The target is isochorismatase from Helicobacter.

Target sequence: MRSILKTKRTLFVCVDVQEKIIEHMAYKDKVIKNTNILLESATQLGIPTLVTEQYPKGLGKTHSTITIPKNARVLEKTSFGIFGDEKIASFIAQSKAKTLIFFGIETHICVLQSIIEARNLGYECLLAADACSSRDEQSHQLALNFFNTQGVVMLPTESILFRILGDCKHSSFKAISALIK

Starting binder sequence: MRLTPEEIAERIKETGRRSDFQALFRIARENPDSERIRRIVEVAVEAGRKSGSKSSQFNARFLADGILDED

All structures and effects on binding described here come from computer prediction, and none from experiment.

Q: The first round makes the replacement I67->E in the binder's fourth helix. What happens?

A: Predicted affinity falls sharply. I67 only grazes the target's K96, and although a glutamate might seem a natural partner for that lysine, the variant cannot be placed reliably on the target. So faint a contact hardly explains the loss. Isoleucine may instead help hold the binder's own helices together, a job that suits a charged side chain poorly. The starting sequence remains the best design so far.

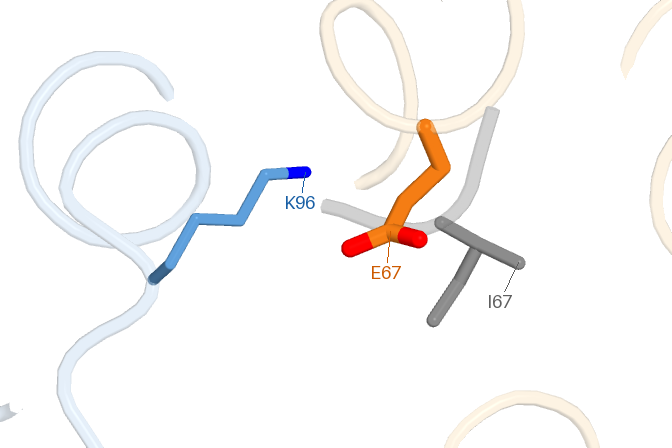
I67->E near the target's K96, overlaid on the earlier pose, with the old side chain in gray, the new one in orange and target residues in blue. In every panel, a dashed line is a polar contact in that particular model; the discussion ignores those that don't recur across predictions.

Q: What does F62->A, in the same helix, do?

A: It causes a large fall in predicted affinity and is discarded. The ring of F62 rests against a nonpolar patch formed by the target's F83, A89, A93 and L121. With alanine there, no dependable binding pose emerges, probably because a lone methyl group covers too little of that surface.

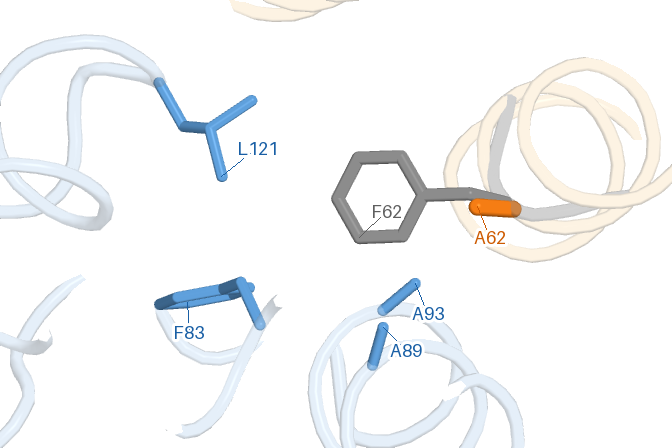
F62->A overlaid on the earlier pose, with the target's F83, A89, A93 and L121.

Q: How does R29->A, in the binder's second helix, fare?

A: Predicted affinity falls steeply, so R29 stays. The arginine donates a hydrogen bond to the backbone of the target's A97 and lies against the target's Y123. Alanine has neither the reach nor the polar tip for this, which may be why the variant's position on the target becomes uncertain.

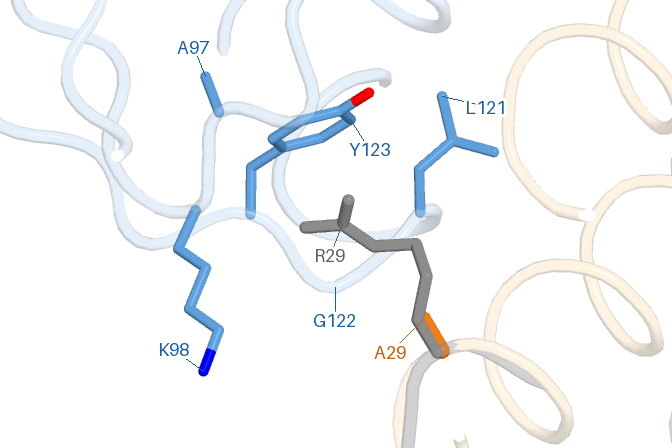
R29->A overlaid on the earlier pose, beside the target's A97, K98 and Y123.

Q: What comes of F21->Y, also in the second helix?

A: Predicted affinity is essentially unchanged. Neither ring makes lasting contact with the target, so the added hydroxyl seems to have nothing there to bind or disturb. The replacement is not carried forward.

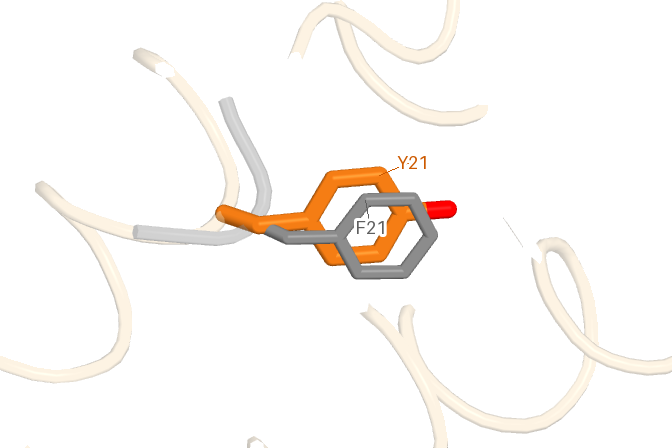
F21->Y, with no target residue near enough to be drawn.

Q: And the same exchange in the fourth helix, F62->Y?

A: Here predicted affinity falls, and the binder keeps F62. Phenylalanine fits against the target's F83, A89, A93 and L121, whereas the tyrosine variant has no trustworthy pose. A hydroxyl pushed into nonpolar surroundings gives up its bonds to water and also needs extra room. Either cost could account for the result.

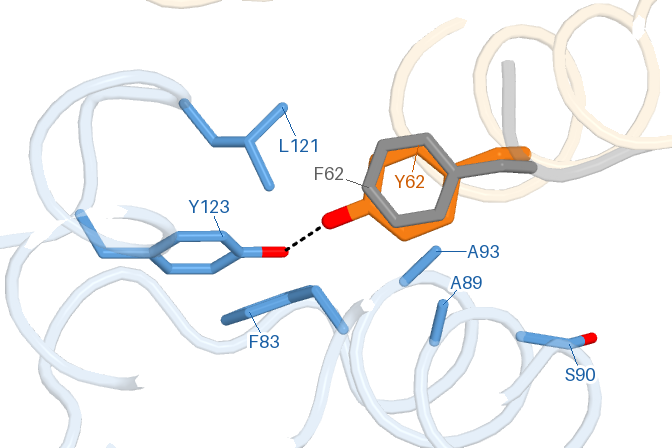
F62->Y among the target's F83, A89, S90, A93, L121 and Y123.

Q: What follows from F25->P in the second helix?

A: A large fall in predicted affinity follows, and the replacement is dropped. F25 leans on the target's L121 and Y123, while the proline variant finds no convincing placement. Proline removes the aromatic ring and lacks the backbone NH that a helix needs for its internal hydrogen bonds. Lost contact and a distorted helix are both plausible causes, and this round cannot separate them.

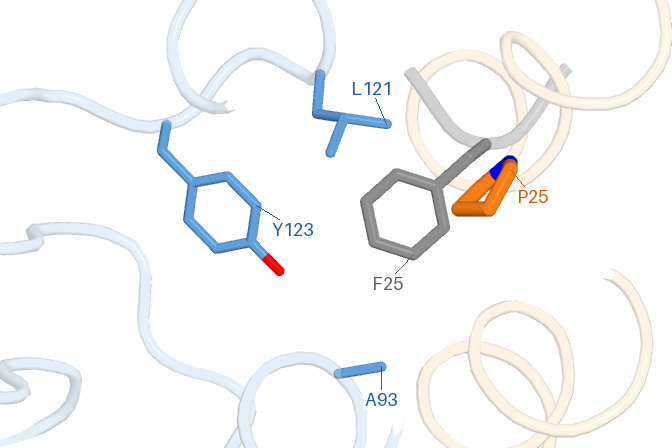
F25->P overlaid on the earlier pose, with the target's A93, L121 and Y123.

Q: What is the effect of R26->I, one position along?

A: Predicted affinity rises sharply, making this the best design so far. R26 forms hydrogen bonds to the backbone of the target's R119 and N120 and lies along L121 and G122. Isoleucine gives up those bonds but keeps the contact with L121 and G122. A compact nonpolar side chain may cover this surface more cheaply than a long, flexible one whose charge must be partly stripped of water. Hydrogen bonds in a model do not necessarily pay their way.

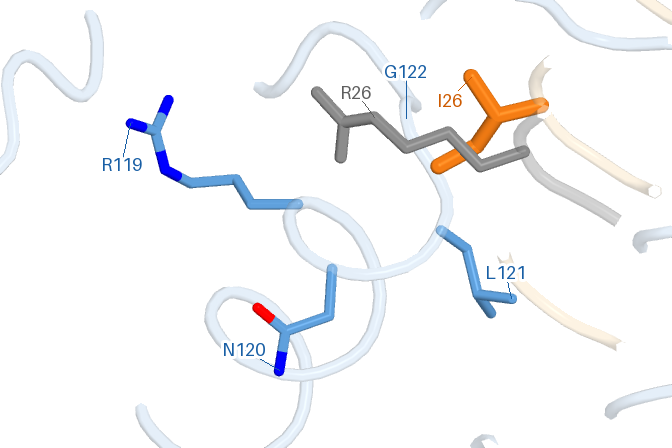
R26->I beside the target's R119, N120, L121 and G122.

Q: With I26 in place, what happens when F62->M is combined with D69->E and D71->G in the binder's tail?

A: Predicted affinity falls a long way, and none of these is kept. M62 still reaches the target's F83, A93 and L121 but loses A89. E69 preserves the backbone hydrogen bond that D69 makes with the target's K96, while G71 loses the faint touch of D71 on that lysine. Since the replacements arrive together, the loss cannot be assigned to any one.

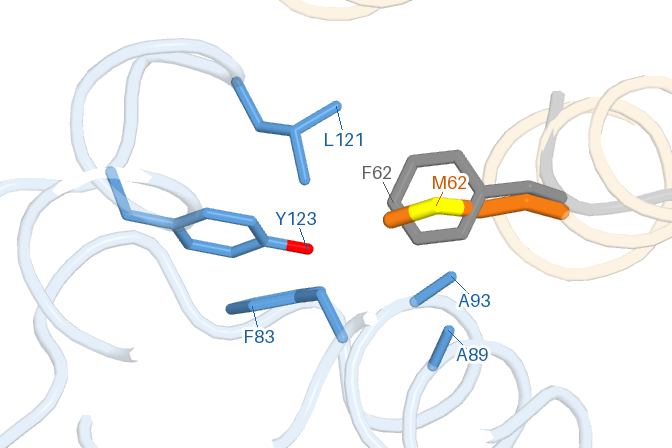
F62->M with the target's F83, A89, A93, L121 and Y123.

Q: How does F62->Y behave now that the binder carries I26?

A: The fall in predicted affinity is large, so F62 stays. Once again, a phenylalanine seated on the target's F83, A89, A93 and L121 gives way to a variant with no reliable pose. Seeing this in a second background strengthens the inference that the patch accommodates a hydroxyl poorly.

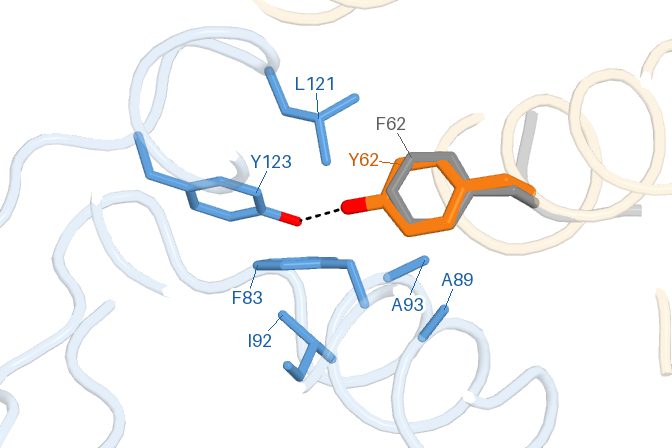
F62->Y near the target's F83, A89, I92, A93, L121 and Y123.

Q: What does F62->M do by itself?

A: Predicted affinity falls, though less than when the tail changes too, and the replacement is set aside. Methionine again meets the target's F83, A93 and L121 and misses A89. A new contact between the binder's R61 and the target's E86 does not make up the difference. Being nonpolar is apparently not enough here, and a thin, flexible chain may fit less snugly than the ring. The comparison also suggests that the tail replacements add a cost of their own.

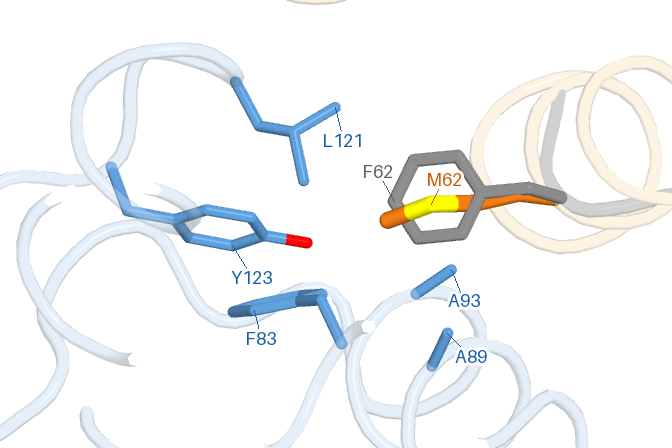
F62->M on its own, with the target's F83, A89, A93, L121 and Y123.

Q: What results from Q22->M and I26->W in the second helix, together with D65->N in the fourth?

A: Predicted affinity rises, and the variant becomes the best design so far. M22 lies against the target's L121 as glutamine did, now with a nonpolar side chain. W26 keeps the contact with G122, extends to the target's K98 and Y123, and forms a hydrogen bond with the backbone of L121. Tryptophan suits such a spot in principle, offering both a broad face and an NH donor. N65 retains the hydrogen bond to the target's S90 and nestles against it, but loses the contacts D65 has with Q94 and K96.

The whole pose also shifts. The binder's R29 gains contact and a backbone hydrogen bond with the target's K96, and F62 reaches Y123. Meanwhile, the binder's F25 leaves L121 and Y123, and F58 leaves E86. The credit belongs to the combination, since none of its replacements is tested alone.

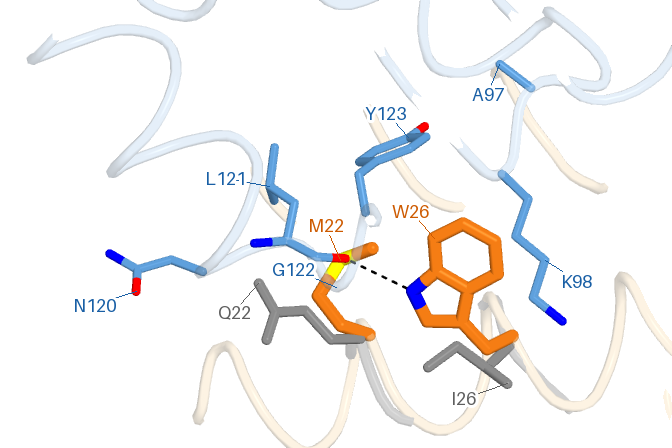
I26->W and Q22->M, with the old binder overlaid on the new pose, near the target's K98, L121, G122 and Y123.

Q: Where do M22->Q and W26->Y lead when joined by G66->D in the fourth helix?

A: They lead to a steep fall in predicted affinity, and all are discarded. Beforehand, M22 touches the target's L121, W26 spans K98, G122 and Y123, and G66 just brushes A93 and Q94. Afterward, no pose can be trusted. Tyrosine may fail to reproduce the fit and hydrogen bond of tryptophan, or aspartate may crowd a place where glycine needs no room. The round does not single out a cause.

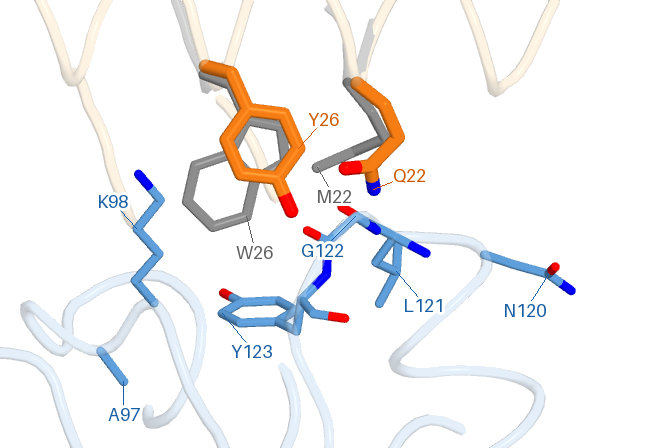
W26->Y and M22->Q overlaid on the earlier pose, near the target's K98, L121, G122 and Y123.

Q: What about R18->K in the second helix, with F62->I and N65->Q in the fourth?

A: Predicted affinity holds about level, and the best design so far stands. K18 stays against the target's L121 but lacks the salt bridge that R18 makes with E117. I62 keeps only A89 from the patch that phenylalanine covers, while Q65 preserves the hydrogen bond to the target's S90 and reaches Q94.

Elsewhere, the binder's F58 regains the target's E86, and R29 trades its backbone hydrogen bond with K96 for one with A93, its charge sitting near that of K96. Gains may be offsetting losses. In this combination, at least, position 62 can do without an aromatic ring.

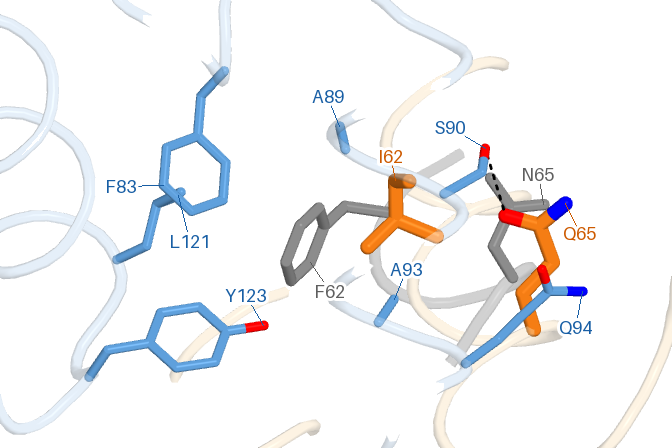
F62->I and N65->Q with the target's F83, A89, S90, A93, Q94 and L121.

Q: What does E30->D, in the second helix, change?

A: Predicted affinity barely moves, so E30 is retained. Glutamate has no persistent contact with the target, whereas aspartate forms a salt bridge with the target's K98. Charged pairs at the edge of an interface compete with water and often add little, which may be the case here.

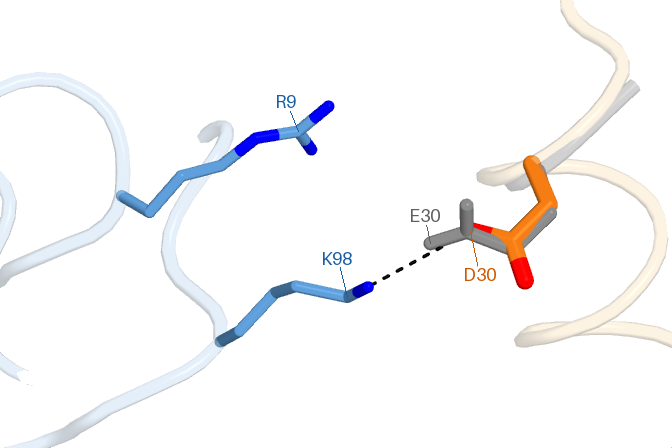
E30->D near the target's R9 and K98.

Q: How does R18->Q turn out?

A: Predicted affinity rises, and Q18 is carried forward. Arginine makes a salt bridge with the target's E117 and touches L121, while glutamine loses both and settles against the target's N120. The contacts alone do not explain the gain. A shorter, neutral side chain may simply cost less to fit here than a charged one.

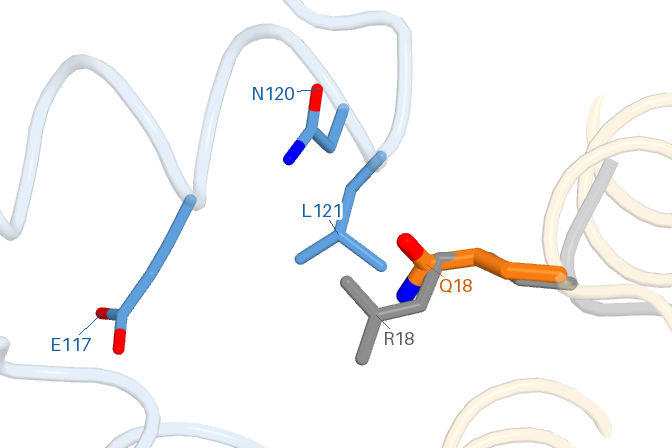
R18->Q beside the target's E117, N120 and L121.

Q: Which design is best overall?

A: It is the one carrying R18->Q, Q22->M, R26->W (by way of isoleucine) and D65->N. Its predicted affinity is far above that of the start, and its interface is modelled with confidence.

Its sequence is: MRLTPEEIAERIKETGRQSDFMALFWIARENPDSERIRRIVEVAVEAGRKSGSKSSQFNARFLANGILDED

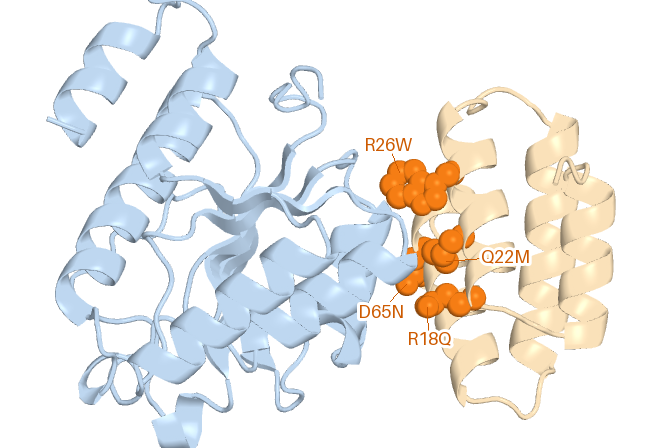
The whole final complex, with the target in pale blue, the binder in pale orange and side chains that differ from the start as orange spheres.

Q: What does this target want from a binder?

A: The predictions favor nonpolar cover for the target's F83, A89, A93, L121 and Y123. The binder's F62 supplies much of it and does better than any single replacement tried, with F58 on A89 and M22 on L121 alongside. Position 26 favors a hydrophobic side chain over arginine, either isoleucine or, in the combination tested, tryptophan.

Around this core, the predictions favor a long hydrogen bond donor at 29, where arginine reaches the backbone of the target's K96 and A97 despite the nearby positive charge of R9. They favor neutral glutamine at 18, and the best design has N65 bonded to the target's S90. Its R61 also pairs with the target's E86, but salt bridges are no sure gain, since adding one at 30 changes little and predicted affinity rises with a replacement that removes the one at 18.

The changes to avoid, by these predictions, are alanine, tyrosine or methionine at 62, alanine at 29, proline at 25 and glutamate at 67.